Researcher: What surface does this minibinder cover on its target, a bacterial cyclophilin-like domain-containing protein?

Target: MPKMTIKIGDASYLITLYDNATGQALIDKLPMTLKMDELNGNEKFHYLSETLPTDSQRVGRIKAGDVMVYGSDCLVIFYKDFSTSYSYTPIGHIENPAGLVQALGRGSVDVTFSN

Starting binder: MMTDAEKKAKAKELAEKTLKHAQDNGIDNGDEEAIAELKALAKELQDFVVDNIEDPEVIQAFIDAGNAVQREPKDKKKIVEALKNLIEKLS

Here is the predicted structure of the unmutated complex.
């Protein structure tokens, strides 16, 4: 399983990626630093400049640490558990999401992705 | 300190303001100023709900409305329906 590191300030997290075309296309763009914006008090998002392959699914239940793509170009990090009727392409999951809420903070945040 | 009833009333007021803007303006025609104001109103609602509302039915309706406004800001019908549902849960 390929892995991706995210850095948020002094915190680092390891993401285990699912084996899919979307995750591979994302890896091919690394490294990158994205200004991720807040939505709904449960996610940070960023619209990428290029599209990714998609395999949207009704995921039903989100867990804190889930990383997904909305549509073809919106990278999302979820930091709370909740139910959703929206469809996403799952990318991976943060292996140890402890402290993630505090690291992400309340507003926009810079997140550096690398592998 | 606001009571739970006062918090729901304030959230309802903010949701109603957002709904009226969505109904009265050309968001479905791509009016960029109307869409920017819609998002500003939705952000004010978001900031209040996130800090003040714990009712899970309200939160779920709020998430649906927030997604519609952010991701489909020209879909007036979907936005209006989501905001009406949120207001109903707050009533």
């Amino acid at each position: 399983m390929p892995k991706m590191t995210i850095k948020i300030g002094d915190a680092s997290y390891l993401i285990t990626l699912y084996d899919n075309a979307t995750g591979q296309a994302l890896i091919d763009k690394l490294p990158m630093t994205l200004k991720m914006d807040e939505l709904n008090g449960n996610e940070k998002f960023h619209y990428l400049s290029e599209t990714l392959p998609t395999d949207s699914q009704r995921v039903g239940r989100i867990k804190a640490g889930d990383v997904m793509v909305y549509g073809s170009d919106c990278l999302v990090i979820f930091y709370k558990d909740f139910s959703t009727s929206y469809s996403y392409t799952p990318i991976g999951h943060i292996e140890n999401p402890a402290g993630l809420v505090q690291a992400l903070g309340r507003g926009s945040v810079d997140v550096t992705f690398s592998n | 300190m606001m009571t739970d009833a006062e918090k729901k009333a304030k959230a309802k007021e903010l949701a109603e303001k957002t709904l009226k803007h969505a109904q009265d303006n050309g968001i479905d025609n791509g009016d960029e100023e109307a869409i920017a104001e819609l998002k500003a109103l939705a952000k004010e609602l978001q900031d209040f709900v996130v800090d003040n509302i714990e009712d899970p039915e309200v939160i779920q309706a709020f998430i649906d409305a927030g997604n519609a406004v952010q991701r489909e800001p020209k879909d007036k019908k979907k936005i209006v329906e989501a905001l009406k549902n949120l207001i109903e849960k707050l009533s």

Modeller: It covers a patch of strands and loops. On the target, Leu39, Asn40 and Gly41 lead toward Glu43 and the aromatic residues Phe45, Tyr70, Phe82, Tyr86 and Tyr88. The binder faces them mainly with its second and third helices. All structures and outcomes here come from computational prediction, not measurement.

Researcher: Does I63T compromise recognition of the target?

Modeller: No, predicted recognition improves, and this candidate becomes the incumbent, the best design so far. Like isoleucine, the threonine in helix 3 rests against the target's Asn40 and Phe82. It adds hydrogen bonds to the target's Asn42 and, through its own backbone, Asn40, suggesting that a small polar residue suits this spot.

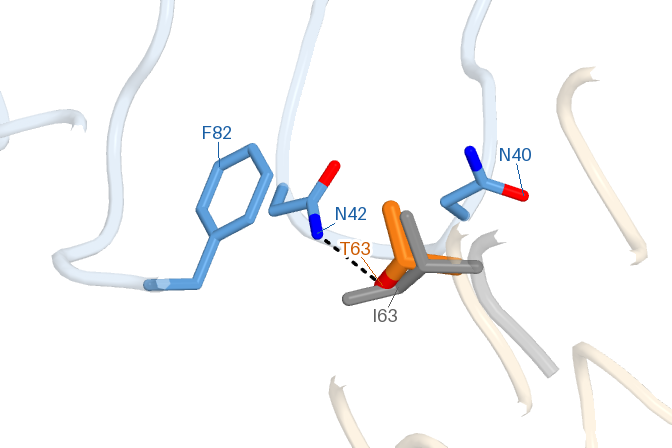
I63T beside the target's Asn40, Asn42 and Phe82, with the old side chain gray, the new one orange and target residues blue. Each close-up shows one of several predicted models, with close polar atoms joined by dashes; the text goes by what most predictions agree on, which may be fewer bonds.

Researcher: True or false: F62V with R71M weakens binding.

Modeller: True, predicted binding is far weaker. In the incumbent's helix 3, Phe62 touches the target's Asn40, while Arg71 forms a salt bridge with its Glu43 and a hydrogen bond with its Tyr47. Methionine cannot keep that charge pairing, but the candidate has no reliable pose, and either replacement could be responsible.

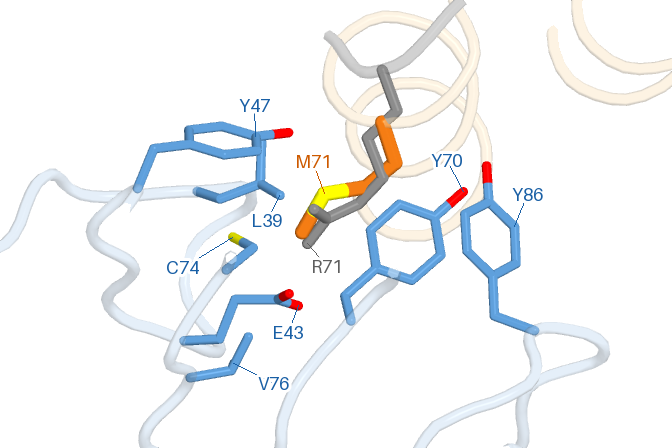
R71M near the target's Glu43, Tyr47 and Tyr70.

Researcher: Were the binder to carry Q46R and R71K, how would it fare?

Modeller: Likely far worse than the incumbent. Gln46, in helix 2, hydrogen-bonds to the backbone of the target's Asn40. Arginine may fit poorly there, or lysine may lack Arg71's reach despite keeping its charge. The candidate's placement is too uncertain to tell.

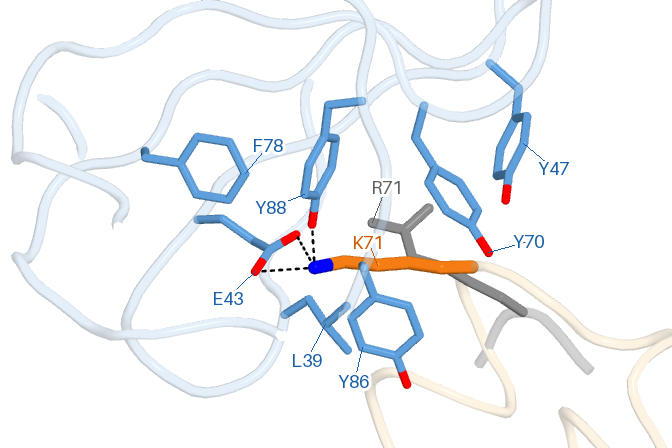
R71K near the target's Glu43, Tyr47 and Tyr70.

Researcher: Does G66R compromise recognition?

Modeller: Yes, severely in the prediction, which finds no dependable binding position. Gly66 in helix 3 just grazes the target's Leu39 and Asn40, so there is probably too little room for a long, charged side chain.

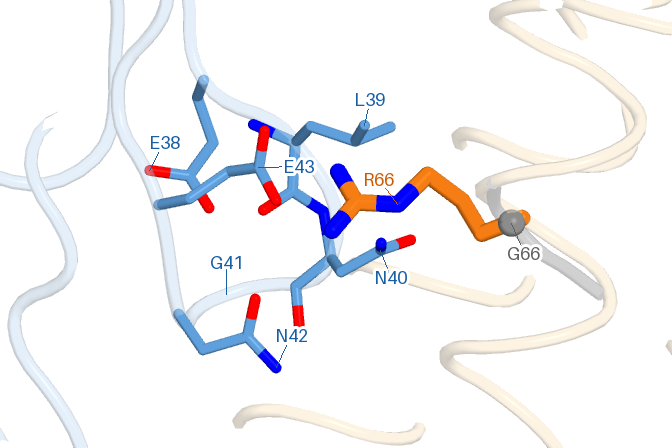
G66R laid onto the earlier design's pose, beside the target's Leu39, Asn40 and Gly41.

Researcher: True or false: Q70W makes a weaker binder.

Modeller: True, it is predicted to be far weaker. The binder's Gln70, in helix 3, leans on the target's Leu39. Tryptophan also reaches the target's Phe45, but the binder's Thr63 loses its bond to Asn42. The bulky ring may nudge the helix out of place.

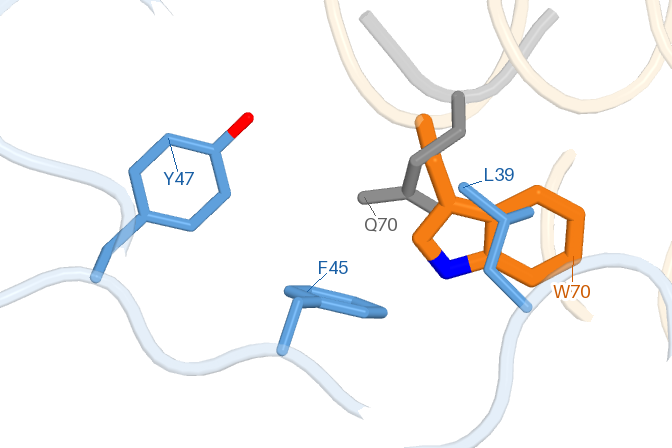
Q70W beside the target's Leu39, Phe45 and Tyr47.

Researcher: How would Q70F fare against the incumbent?

Modeller: Likely better, and it joins I63T in the new incumbent. Phenylalanine keeps the contact with the target's Leu39, plausibly offering a hydrophobic partner without tryptophan's bulk. Meanwhile, the target's Asn40 gains a hydrogen bond to the binder's Gln46 and loses the one to Thr63's backbone.

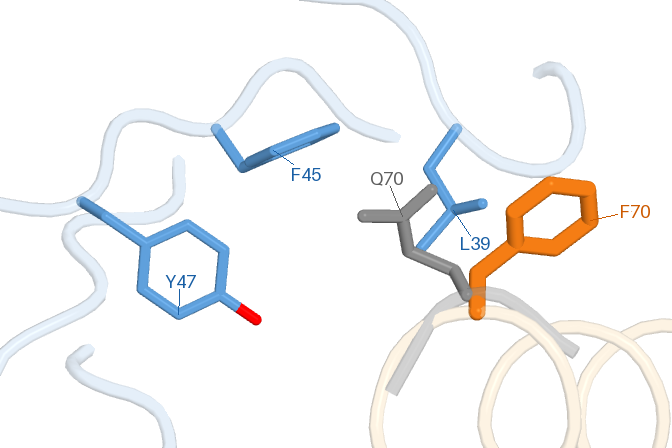
Q70F beside the target's Leu39, Phe45 and Tyr47.

Researcher: Do N67Q, F70Q and R71Y together compromise recognition?

Modeller: No, modelled recognition improves, and all three carry forward, restoring the binder's Gln70 against the target's Leu39 and Phe45. In helix 3, Asn67 bonds to the target's Asn40, whereas the longer Gln67 bonds to its Glu43, Thr84 and Tyr88. The binder's Tyr71 trades a salt bridge for hydrogen bonds to Glu43 and Tyr88, nestling among the target's Tyr70, Tyr86 and Tyr88. A ring bearing a hydroxyl seems suited to this aromatic yet polar patch, though no single replacement can take the credit.

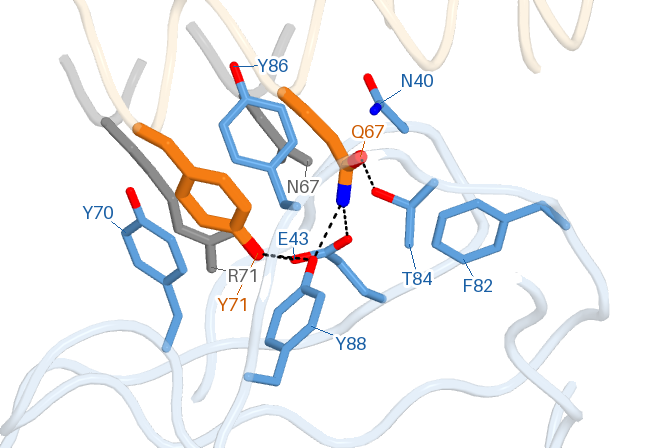
R71Y and N67Q among the target's Glu43, Tyr70, Thr84, Tyr86 and Tyr88.

Researcher: True or false: Q67R with Y71R weakens binding.

Modeller: True, computed binding is far weaker. Both arginines form salt bridges with the target's Glu43, but Gln67's bond to the target's Thr84 disappears, as does Tyr71's packing against its Tyr86 and Tyr88. Two positive charges around one glutamate seem a poor substitute for that network.

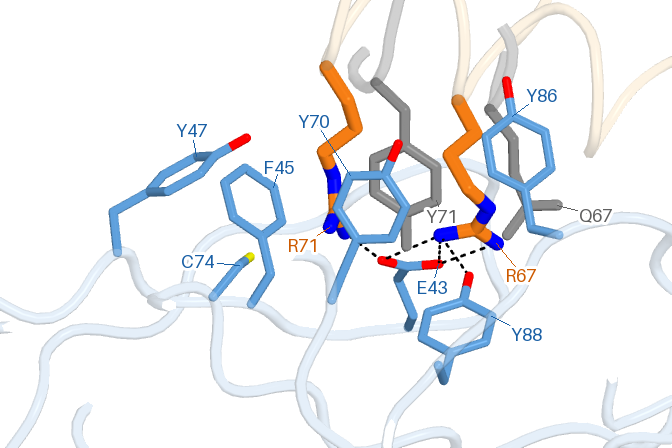
Q67R and Y71R near the target's Glu43, Tyr70, Tyr86 and Tyr88.

Researcher: Were the binder to carry D51A and Y71F, how would it fare?

Modeller: Likely worse than the incumbent. Alanine removes the salt bridge from Asp51, in helix 2, to the target's Arg106. Phenylalanine still touches the target's Tyr70 and Tyr86 but lacks the hydroxyl that bonds to its Glu43 and Tyr88. This candidate alone cannot separate the two losses.

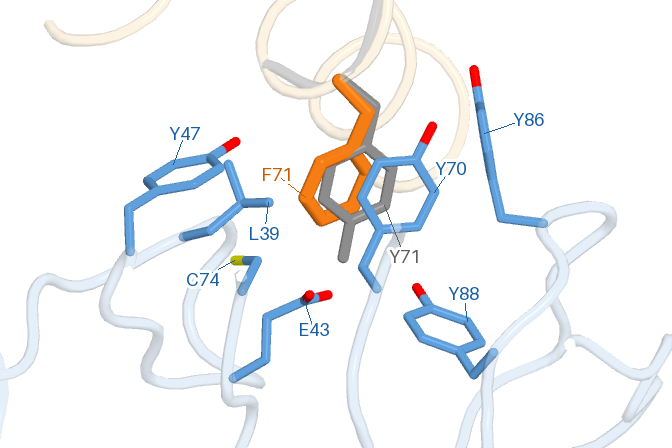
Y71F among the target's Leu39, Glu43, Tyr70, Tyr86 and Tyr88.

Researcher: Do G66L and Q70W compromise recognition?

Modeller: Yes, predicted recognition suffers greatly. Leucine, like glycine, only brushes the target's Leu39 and Asn40, and tryptophan keeps glutamine's partners. However, the binder's Thr63 and Gln67 lose their respective hydrogen bonds to the target's Asn40 and Glu43, so added bulk may be shifting helix 3.

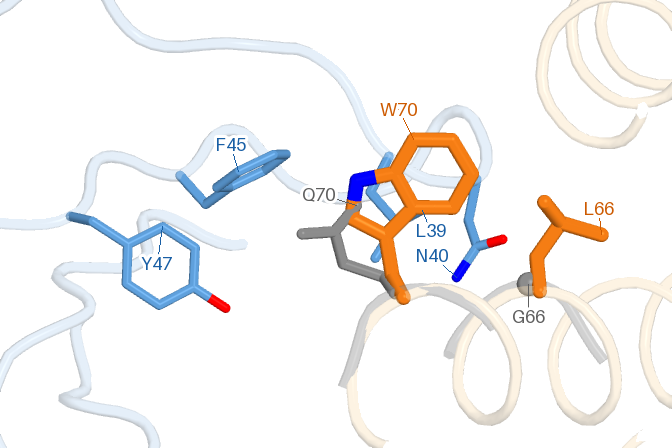
Q70W and G66L beside the target's Leu39, Asn40 and Phe45.

Researcher: True or false: Q46R with Q67V makes a weaker binder.

Modeller: True, it is expected to be far weaker. The backbone hydrogen bond made by binder position 46 moves from the target's Asn40 to its Glu38. Valine still touches the target's Tyr86 but cannot make Gln67's side-chain hydrogen bonds, and the binder's Tyr71 loses its bond to the target's Tyr88. Both replacements may contribute.

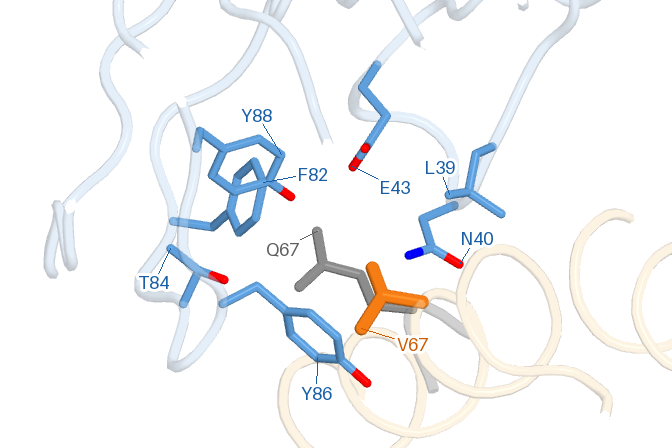
Q67V near the target's Glu43, Thr84, Tyr86 and Tyr88.

Researcher: How would the binder fare with E72Q?

Modeller: Likely on par with the incumbent, which stays. In the loop after helix 3, either side chain touches and hydrogen-bonds to the target's Tyr86, so the negative charge appears unnecessary.

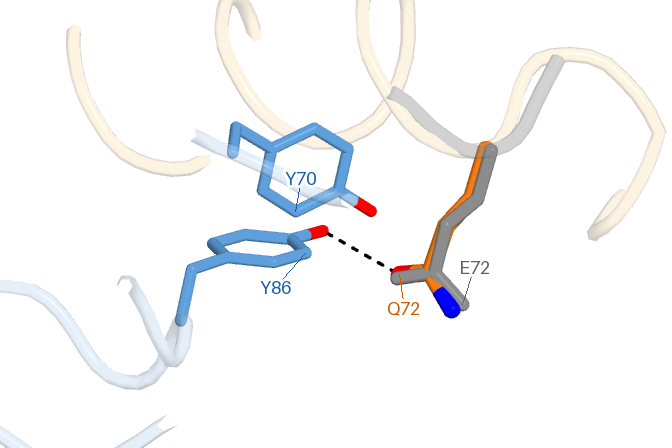
E72Q beside the target's Tyr70 and Tyr86.

Researcher: Does D51A alone compromise recognition?

Modeller: No, predicted recognition is essentially unaffected, and the incumbent stays. Alanine hardly reaches the target's Arg106, so that salt bridge looks dispensable. This points to Y71F, and probably its missing hydroxyl, as the cause of the setback when the two are paired.

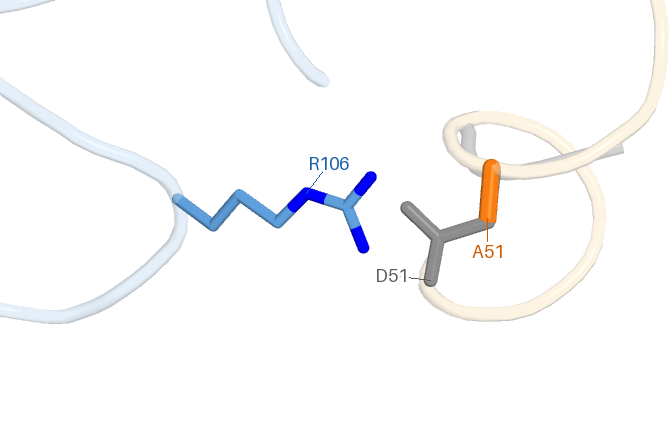
D51A beside the target's Arg106.

Researcher: True or false: F62V, A68Y and E72R together weaken binding.

Modeller: True, predicted binding is far weaker. In the incumbent, Phe62 rests on the target's Asn40, while Ala68 in helix 3 skims the target's Tyr86 and Glu72 bonds to it. Lost packing or new crowding could matter, but there is no trustworthy pose to show which.

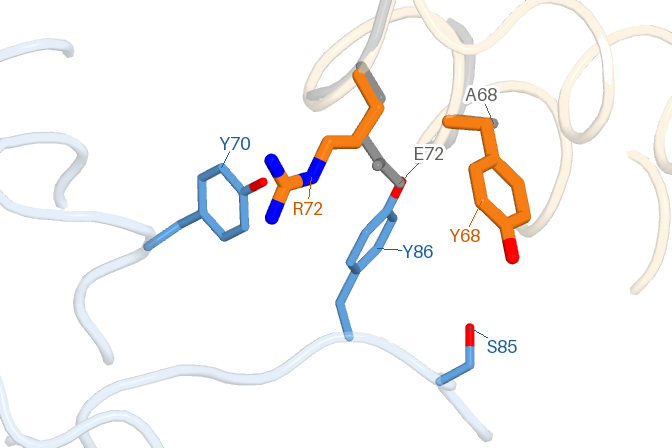
E72R and A68Y near the target's Tyr70, Ser85 and Tyr86.

Researcher: Were the binder to carry T18V and A68D, how would it fare?

Modeller: Likely better, and both enter the incumbent. Unlike alanine, Asp68 hydrogen-bonds to the target's Tyr86, while the binder's Glu72 switches its bond from that tyrosine to the target's Tyr70. A carboxylate is a good partner for a tyrosine hydroxyl, which may explain the gain. Position 18, in helix 1, has no consistent target contact before or after, though an indirect contribution remains possible.

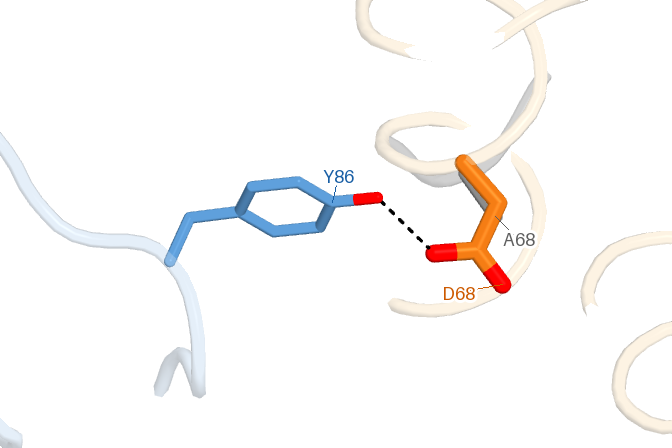
A68D beside the target's Tyr86.

Researcher: Does D51E compromise recognition?

Modeller: No, modelled recognition is about the same, so Asp51 stays. Glutamate preserves the salt bridge to the target's Arg106 and adds some packing, to no evident benefit.

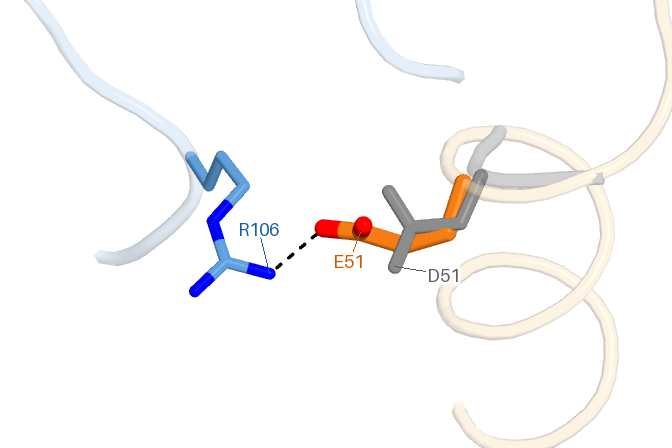
D51E beside the target's Arg106.

Researcher: True or false: E72R makes a weaker binder.

Modeller: False; predicted binding barely shifts, and the incumbent keeps Glu72. Arginine loses the hydrogen bond to the target's Tyr70 but still lies against its Tyr86, suggesting that this bond matters little.

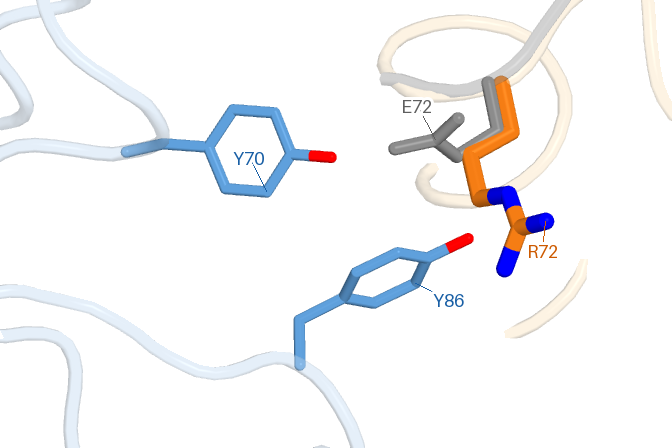
E72R beside the target's Tyr70 and Tyr86.

Researcher: How would a candidate with Q46V, G66N and Y71E fare?

Modeller: Likely far worse than the incumbent, with no credible placement on the target. Valine cannot make Gln46's bond to the target's Asn40, asparagine adds bulk at Gly66, and glutamate would put a negative charge near the target's Glu43. Any of these could contribute.

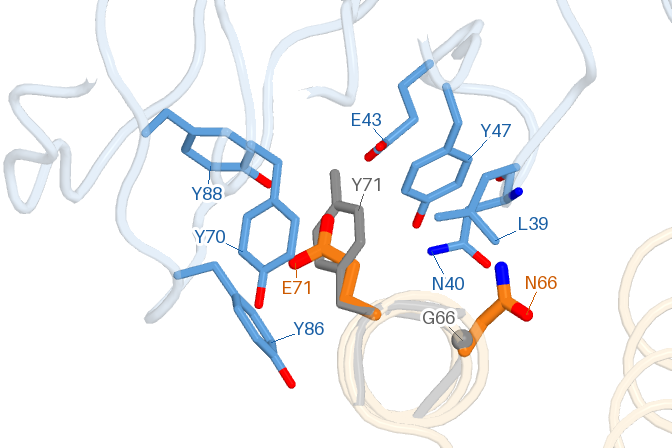
Y71E and G66N laid onto the earlier design's pose, near the target's Asn40, Glu43, Tyr70 and Tyr88.

Researcher: Which design is best overall?

Modeller: The incumbent carrying T18V, I63T, N67Q, A68D and R71Y. It is predicted to bind far better than the starting design, with a confidently modelled interface.

Its sequence: MMTDAEKKAKAKELAEKVLKHAQDNGIDNGDEEAIAELKALAKELQDFVVDNIEDPEVIQAFTDAGQDVQYEPKDKKKIVEALKNLIEKLS

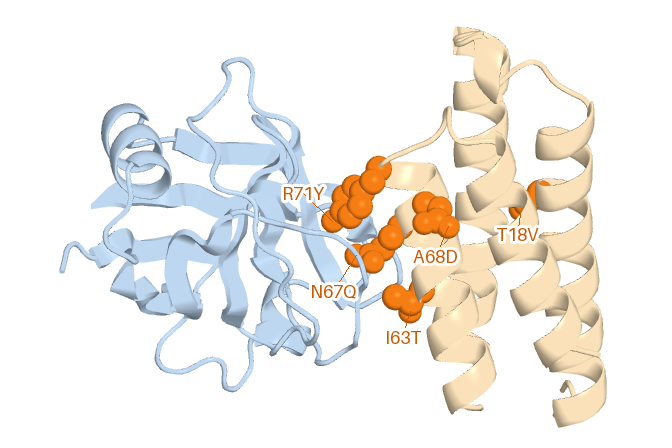
The final complex, with the target pale blue, the binder pale orange and side chains that differ from the start as orange spheres.

Researcher: What does this target want from a binder?

Modeller: The predictions favor an interface carried by helix 3, with Gln67 and Tyr71 hydrogen-bonding to the target's Glu43 and Tyr88, and the Tyr71 ring settled among the target's tyrosines. They also favor a small polar Thr63 by the target's Asn40 and, probably, an acceptor such as Asp68 for its Tyr86. Binder position 70 accommodates glutamine or phenylalanine against the target's Leu39, while binder positions 51 and 72 tolerate the replacements tried.

The predictions argue against bulk at the binder's Gly66, tryptophan at position 70, paired arginines at 67 and 71, and removing Tyr71's hydroxyl. They also favor keeping the binder's Gln46 and Phe62 beside the target's Asn40, although that evidence comes only from combined replacements.